The target was methionine--tRNA ligase from Nitrososphaerota.

Target sequence: MSGSHYISCWWCGVVEIEFSEFQRLDIRVGKVVSAERVPGATKLLKFTVDFGEFRRQSVAGLGHIYDPEHFIGKQYVFVVNLKPRKIRGVVSECMILAAVPSEEEVVPIKPEKDVPVGSKVL

Starting minibinder sequence: PPPPSAEERLRRFRDWMRDVLSEREFRRFLRKVRRMGPEAAAEFARAAQSVEGIQAFLDLLGDDDEEEEQ

Here is the predicted structure of the unmutated complex.
Amino acid sequence: MSGSHYISCWWCGVVEIEFSEFQRLDIRVGKVVSAERVPGATKLLKFTVDFGEFRRQSVAGLGHIYDPEHFIGKQYVFVVNLKPRKIRGVVSECMILAAVPSEEEVVPIKPEKDVPVGSKVL
Amino acid sequence: PPPPSAEERLRRFRDWMRDVLSEREFRRFLRKVRRMGPEAAAEFARAAQSVEGIQAFLDLLGDDDEEEEQ
Repeated sequence: MSGSHYISCWWCGVVEIEFSEFQRLDIRVGKVVSAERVPGATKLLKFTVDFGEFRRQSVAGLGHIYDPEHFIGKQYVFVVNLKPRKIRGVVSECMILAAVPSEEEVVPIKPEKDVPVGSKVL
Repeated sequence: PPPPSAEERLRRFRDWMRDVLSEREFRRFLRKVRRMGPEAAAEFARAAQSVEGIQAFLDLLGDDDEEEEQ
């Protein structure tokens, strides 16, 4: 049973995937070394994230909830192998993972304890 | 606090998109909301908390320009 009527509800129900599909994601702990608001889009924050072997830029819609300074020096969980996306002239090269209990509440995911920067998440 | 209605969620979603999208992208967003309907579009509001979710929503239903409208 598809469960779709007009457009697939891509967030409806549980869809099973193979472990090999999960393994395609490169998920790492990164440390935010700088953070700033994106000019002209006050809700967007731009992070420079250190993964040890490399650094990535991340752009996320967190500026309406958090000040940029909140993130600096802290570790969070990122997917680093999504295709880069560009918004308002700024490229996002990795995605911070967050719990979203509601549209107004977004809580980034941290490791339970600090770990070596760049640690793989399995 | 009580959960916002689908109408209020969609309004907040539109405001968010107006802030983060270019004018052309925002027009494309509005067309997709119209085709999808307000309740279905409101379901994507949580996904649109990330740049990646925003781009996924804009890619939904193809990438055609205005002239492909039914």

All structures and outcomes here were computed, and none was checked by experiment.

## Design 1: position 9

Arg9 to Ser, in the binder's first helix, came out behind the starting design in the prediction. A long, positively charged side chain gave way to a short polar one, but neither version had a reliable placement on the target, so no contact could explain the loss.

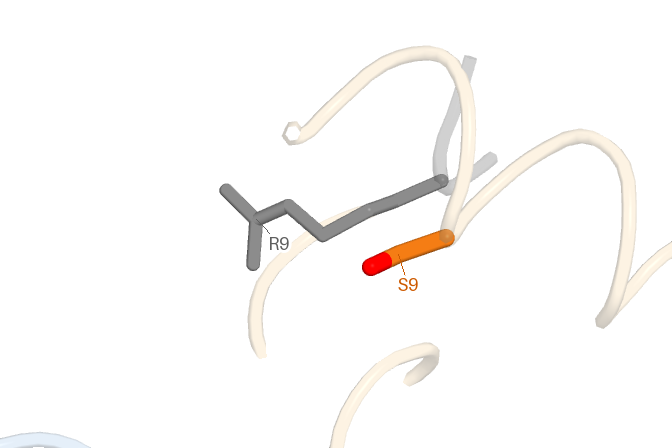
Arg9 to Ser, with the old side chain gray and the new one orange; target residues, blue in the close-ups, are here too distant to appear. These views use one predicted model apiece and draw its polar contacts as dashes; the text follows the consensus of the predictions, so the two can differ.

## Design 2: position 19

Asp19 to His, further along the first helix, was predicted to be damaging relative to the start. It exchanged a carboxylate for an imidazole ring. The binder's position remained uncertain, leaving the cause unclear.

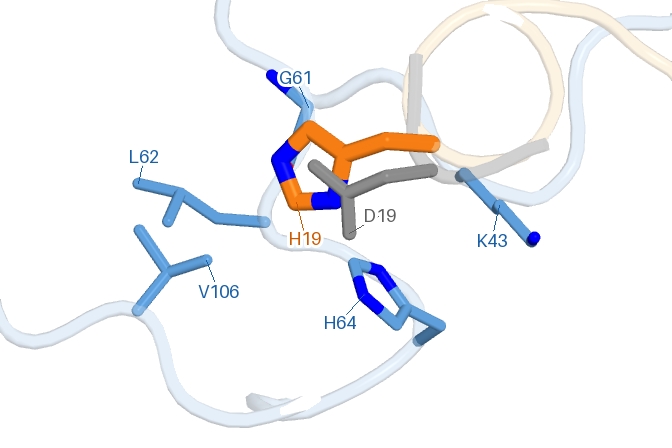
Asp19 to His, with target Lys43, Gly61, Leu62, His64 and Val106.

## Design 3: positions 44 and 60

Phe44 to Glu in the third helix and Leu60 to Arg in a loop were together predicted to be tolerated. Replacing these hydrophobic side chains with charged ones produced no defined binding mode, and the starting design remained the current lead.

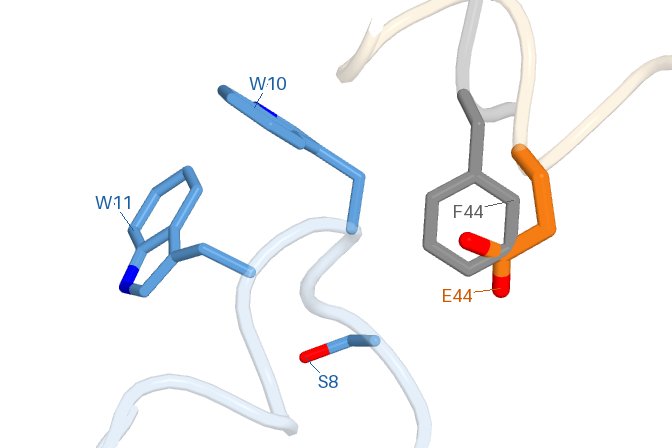
Phe44 to Glu, with target Ser8, Trp10 and Trp11.

## Design 4: positions 44 and 54

Combining Phe44 to Trp with Ile54 to Leu, in the fourth helix, put the design behind in the prediction. One substitution enlarged an aromatic ring and the other moved an aliphatic branch. There was no dependable interface to interpret, and neither could be blamed alone.

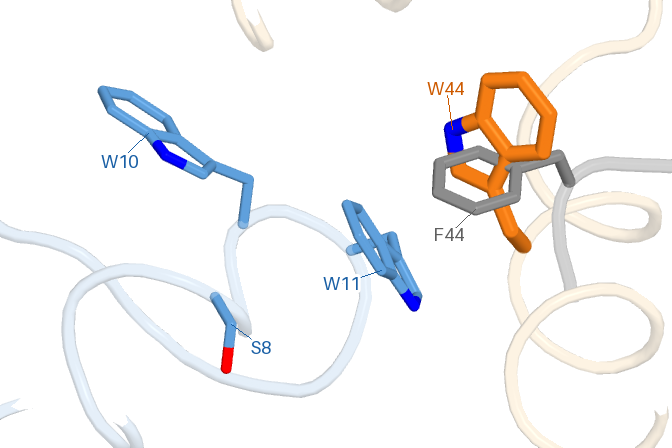
Phe44 to Trp, shown with Ser8, Trp10 and Trp11 of the target.

## Design 5: position 51

In the fourth helix, Val51 to Tyr was predicted to be damaging. A phenol ring needs much more room than a valine, but the modelled complex was too uncertain to show whether crowding was responsible.

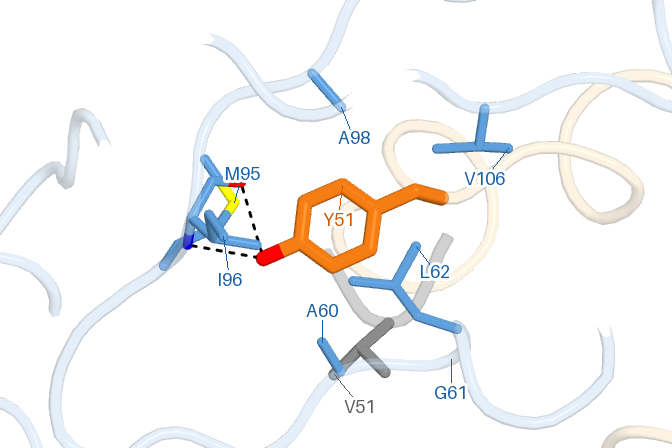
Val51 to Tyr, with target residues including Gly61, Met95, Ile96 and Ala98.

## Design 6: positions 45 and 61

Ala45 to Leu in the third helix, paired with Leu61 to Glu in a loop, came out about level with the current lead. Extra bulk at one site and a negative charge at the other still left the binder without a settled position. Neither substitution was kept.

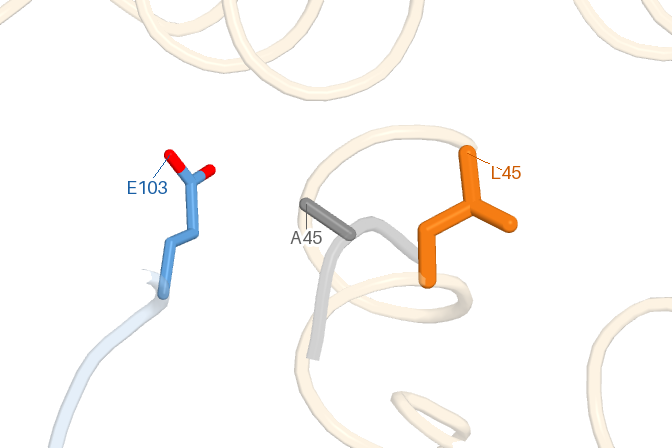
Ala45 to Leu, with target Glu103.

## Design 7: position 49

Gln49 to Tyr, in the loop between the third and fourth helices, came out far ahead in the prediction. Whereas the glutamine version had no reliable placement, this binder adopted a defined one. The backbone of Tyr49 hydrogen-bonded to that of target Gly61, its hydroxyl bonded to the backbone of target Ile96, and its ring lay against target Ala98, Val100 and Val106.

Tyrosine probably suited the site because it could cover a nonpolar patch while holding a polar tip against exposed main chain. This design became the current lead.

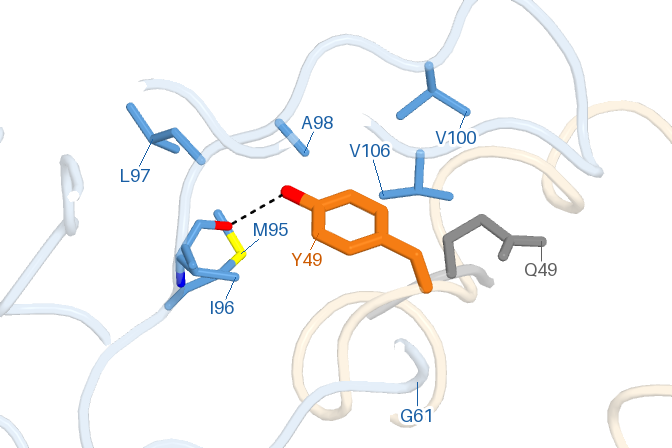
Gln49 to Tyr, among target residues including Gly61, Ile96, Ala98, Val100 and Val106.

## Design 8: position 44

Phe44 to Tyr was predicted to be tolerated, with no clear gain. The phenylalanine had rested against target Trp10, while the tyrosine met neighbouring Trp11. Elsewhere, binder Asp19 lost its salt bridge to target Lys43. Trading aromatic partners apparently mattered little, and the current lead was retained.

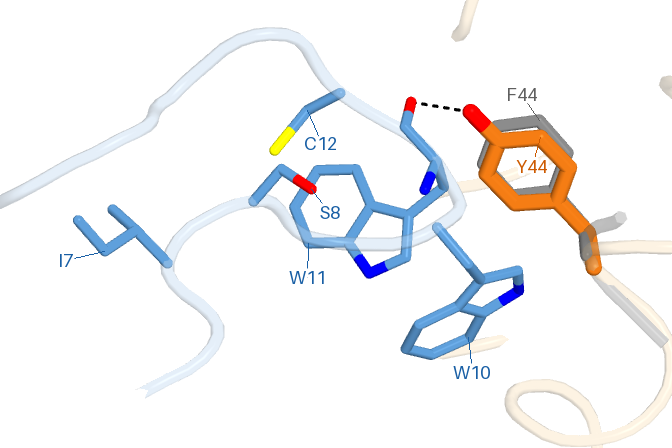
Phe44 to Tyr, with target Ile7, Ser8, Trp10, Trp11 and Cys12.

## Design 9: position 49

Tyr49 to Met was predicted to be severely damaging. The defined binding mode, with the tyrosine held by target Gly61, Ile96 and the adjoining nonpolar patch, disappeared. Methionine is hydrophobic and offers the same backbone groups, so the result suggested that the site depended on the rigid ring, the hydroxyl or both.

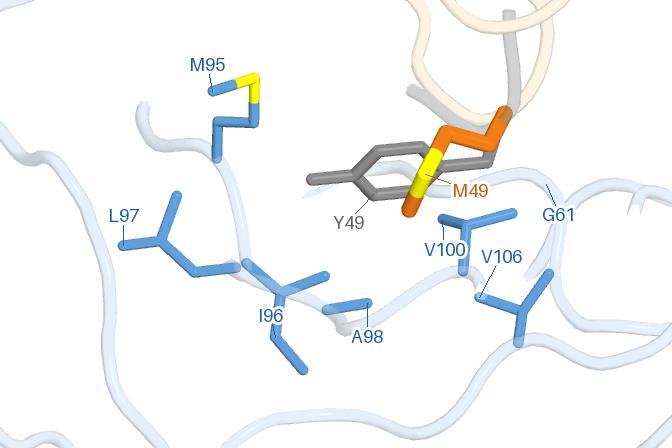
Tyr49 to Met, with target residues including Gly61, Ile96, Ala98, Val100 and Val106.

## Design 10: position 20

Val20 to Trp, in the first helix, fell behind the current lead in the prediction. The valine had touched target Leu44 and made a backbone hydrogen bond to target Arg88. Tryptophan kept Leu44 and spread onto target Ala60, Gly61 and Ile87, while the bond to Arg88 passed to binder Asp19.

In the fourth helix, however, Val51 lost contact with target Lys86, and Gln55 lost both its bond to the Lys86 backbone and its contact with target Ile87. The large indole seemed to gain local packing at the expense of another part of the interface.

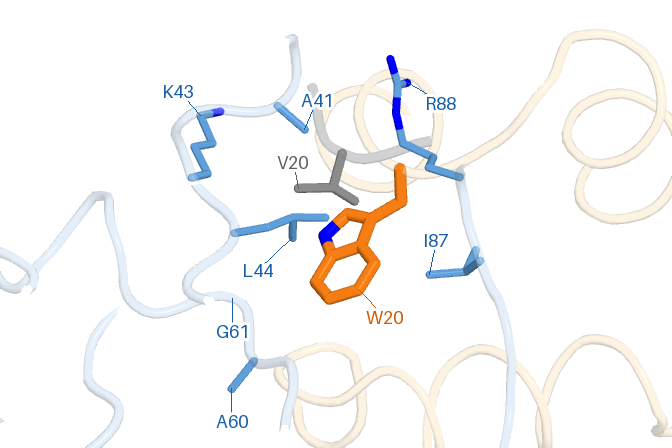
Val20 to Trp, with target residues including Leu44, Ala60, Gly61, Ile87 and Arg88.

## Design 11: position 47

Ala47 to Tyr, in the third helix, was predicted to be advantageous. Alanine had made no persistent contact, but tyrosine reached target Trp11. Packing between these aromatic side chains plausibly extended the interface, and the design, carrying Tyr47 and Tyr49, became the current lead.

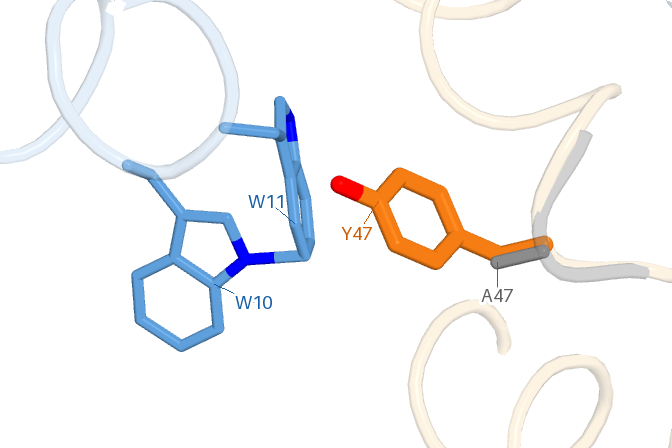
Ala47 to Tyr, beside target Trp10 and Trp11.

## Design 12: position 25

With Glu25 to Gln in the second helix, the design came out behind in the prediction. Glutamate had lain against target Ile87 and hydrogen-bonded to the backbone of target Arg88, whereas glutamine only grazed Ile87. Binder Val51 also lost target Lys86. A new backbone bond from binder Asp19 to Arg88, and contact between binder Phe44 and target Trp10, apparently did not compensate.

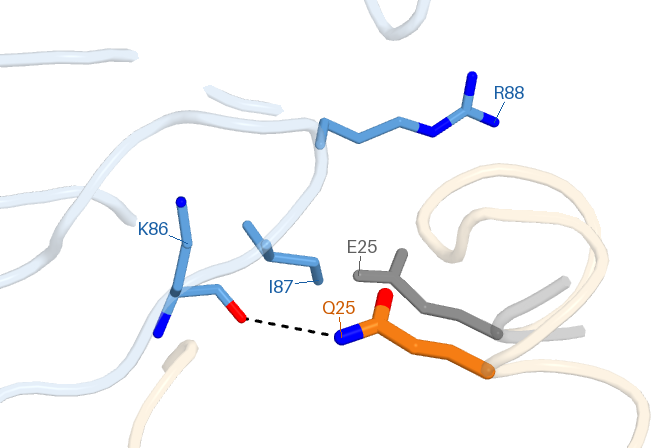
Glu25 to Gln, with target Lys86, Ile87 and Arg88.

## Design 13: positions 9 and 52

Arg9 to Met and Glu52 to Gln together came out far behind in the prediction. Arg9 had formed a salt bridge with target Glu103, which the uncharged methionine scarcely reached. In the fourth helix, Gln52 preserved the glutamate's packing against target Leu82 and Met95 and its hydrogen bond to target Ser92, adding a bond to that serine's backbone. Binder Phe44 gained contact with target Trp10.

The lost salt bridge was the most visible explanation, although the effects of the two substitutions could not be separated.

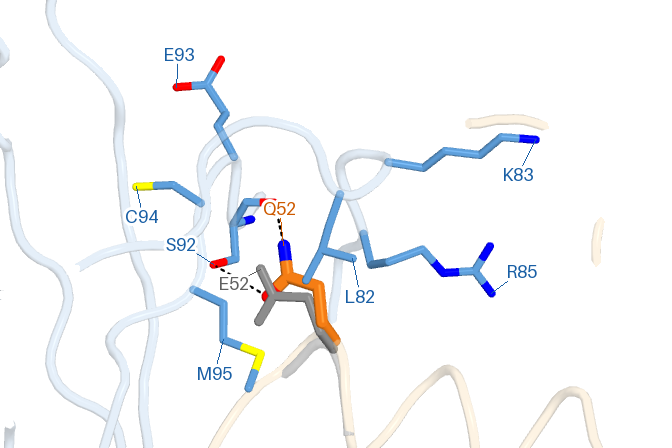
Glu52 to Gln, with target residues including Leu82, Arg85, Ser92 and Met95.

## Design 14: positions 16 and 44

Trp16 to Phe in the first helix, together with Phe44 to Tyr, was predicted to be advantageous. The smaller ring at position 16 kept the same target partners, Lys43, Gly61 and His64, while position 44 gave up target Trp11 and had no lasting contact. Binder Asp19 exchanged its salt bridge with Lys43 for hydrogen bonds to the backbone of target Thr42 and Lys43, and settled against target Ala41. Binder Glu25 lost its hold on target Ile87 and Arg88.

The smaller ring may have let the first helix sit more snugly against this target loop. Phe44 to Tyr alone had been neutral, but that was before Tyr47 was present, so the credit belonged to the pair. Both were carried into the new current lead.

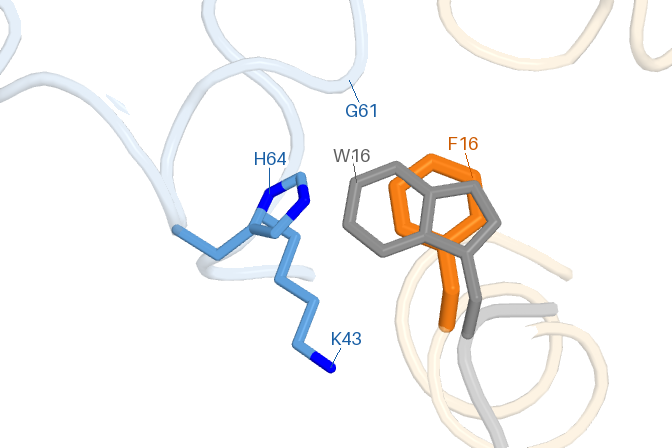
Trp16 to Phe, with target Lys43, Gly61 and His64.

## Design 15: position 20

Val20 to Leu was predicted to be strongly damaging. In the current lead, valine fitted against target Lys43, Leu44 and Ile87. Leucine kept only Leu44 of these and gained a backbone bond to target Arg88. Binder Phe16 lost target Gly61, and binder Asp19 regained its salt bridge with Lys43 while losing target Ala41 and Thr42.

As with tryptophan, a larger side chain here disturbed other contacts, which suggested that the compact valine helped set the spacing between helix and target.

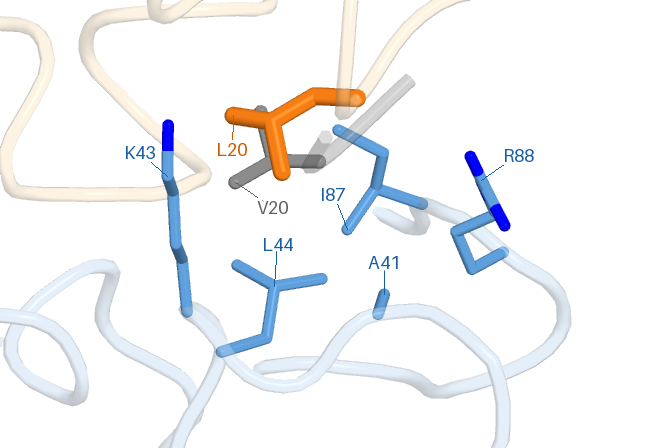
Val20 to Leu, with target Ala41, Lys43, Leu44, Ile87 and Arg88.

## Design 16: positions 21 and 49

Two loop substitutions, Leu21 to Tyr and Tyr49 to Asn, left the design far behind in the prediction. Leu21 had touched target Ile87 and bonded through its backbone to target Arg88. Tyr49 had covered its nonpolar patch, with its hydroxyl by now reaching the backbones of both target Ile96 and Ala98.

Afterwards the binder could no longer be placed reliably. Asparagine was probably too short and polar to replace tyrosine, in keeping with the glutamine and methionine results, though Tyr21 may also have contributed.

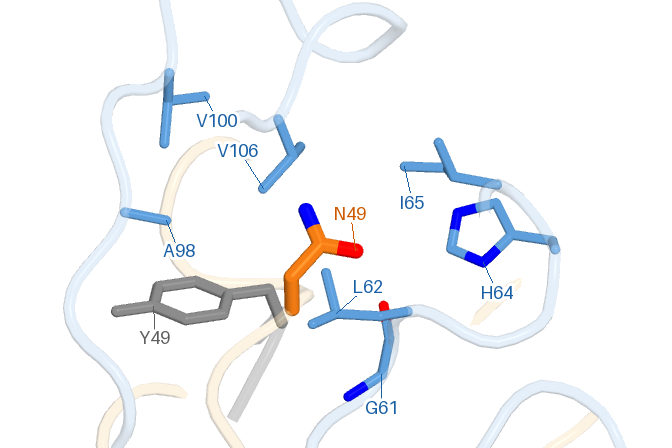
Tyr49 to Asn, with target residues including Gly61, Ala98, Val100 and Val106.

## Design 17: positions 12 and 19

Arg12 to Leu and Asp19 to Pro, both in the first helix, were predicted to be highly damaging in combination. Leucine touched target Glu103 and Glu104 but could not reproduce the arginine's salt bridge to Glu104. Proline kept the backbone bond to target Arg88 while losing the aspartate's contacts with target Ala41, Thr42 and Lys43. Binder Arg9 gained packing against Glu103, but binder Leu21 lost target Ile87 and Arg88, and binder Arg46 lost target Ser102.

Lost charge pairing, lost hydrogen bonds and proline's tendency to distort helices could each have played a part. Neither substitution was kept.

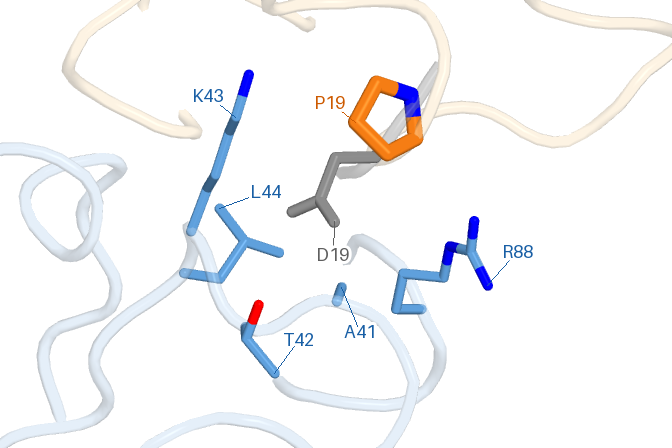
Asp19 to Pro, with target Ala41, Thr42, Lys43, Leu44 and Arg88.

## What the predictions favored

Design 14 was the best of the series, far ahead of the start and with a confidently predicted interface. It carried Trp16 to Phe, Phe44 to Tyr, Ala47 to Tyr and Gln49 to Tyr.

Final sequence: PPPPSAEERLRRFRDFMRDVLSEREFRRFLRKVRRMGPEAAAEYARYAYSVEGIQAFLDLLGDDDEEEEQ

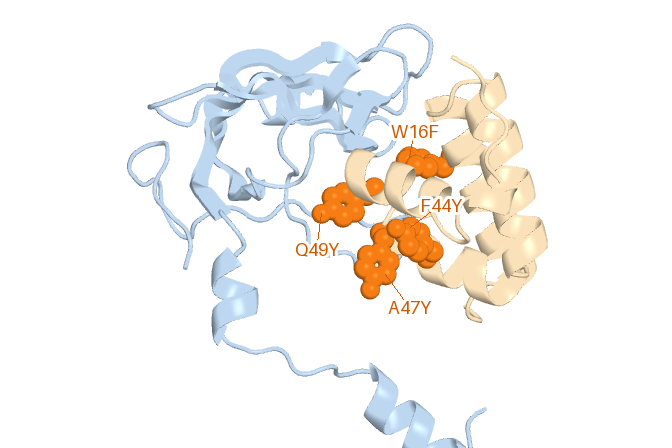
The final complex, with the target pale blue, the binder pale orange and the side chains that differ from the start as orange spheres.

Above all, the predictions favored tyrosine at binder position 49, where it joined nonpolar packing to hydrogen bonds with the target's backbone. Tyrosine also helped at position 47, where it met target Trp11 when introduced, while position 44 accepted either phenylalanine or tyrosine.

Along the first helix, the favored pattern was arginine at positions 9 and 12 opposite target Glu103 and Glu104, phenylalanine at 16, aspartate at 19 for the backbone of target Thr42 and Lys43, and a compact valine at 20. Apart from the valine, the structural evidence for these came from paired substitutions.

Hydrophobic binder residues Leu21, Val51 and Ile54 gathered around target Ile87. Polar contacts rounded out the modelled interface: binder Arg46 and Gln55 bonded to the backbones of target Pro101 and Lys86, binder Glu52 to target Ser92, and binder Asp59 to target Arg85. These residues were not varied singly once a binding mode was defined.

The predictions argued against replacing Tyr49, enlarging Val20 or changing Glu25 to Gln and, less directly, against removing the charges at positions 9 and 12 or placing proline at 19. They favored added bulk where it reached new target surface without loosening the surrounding contacts.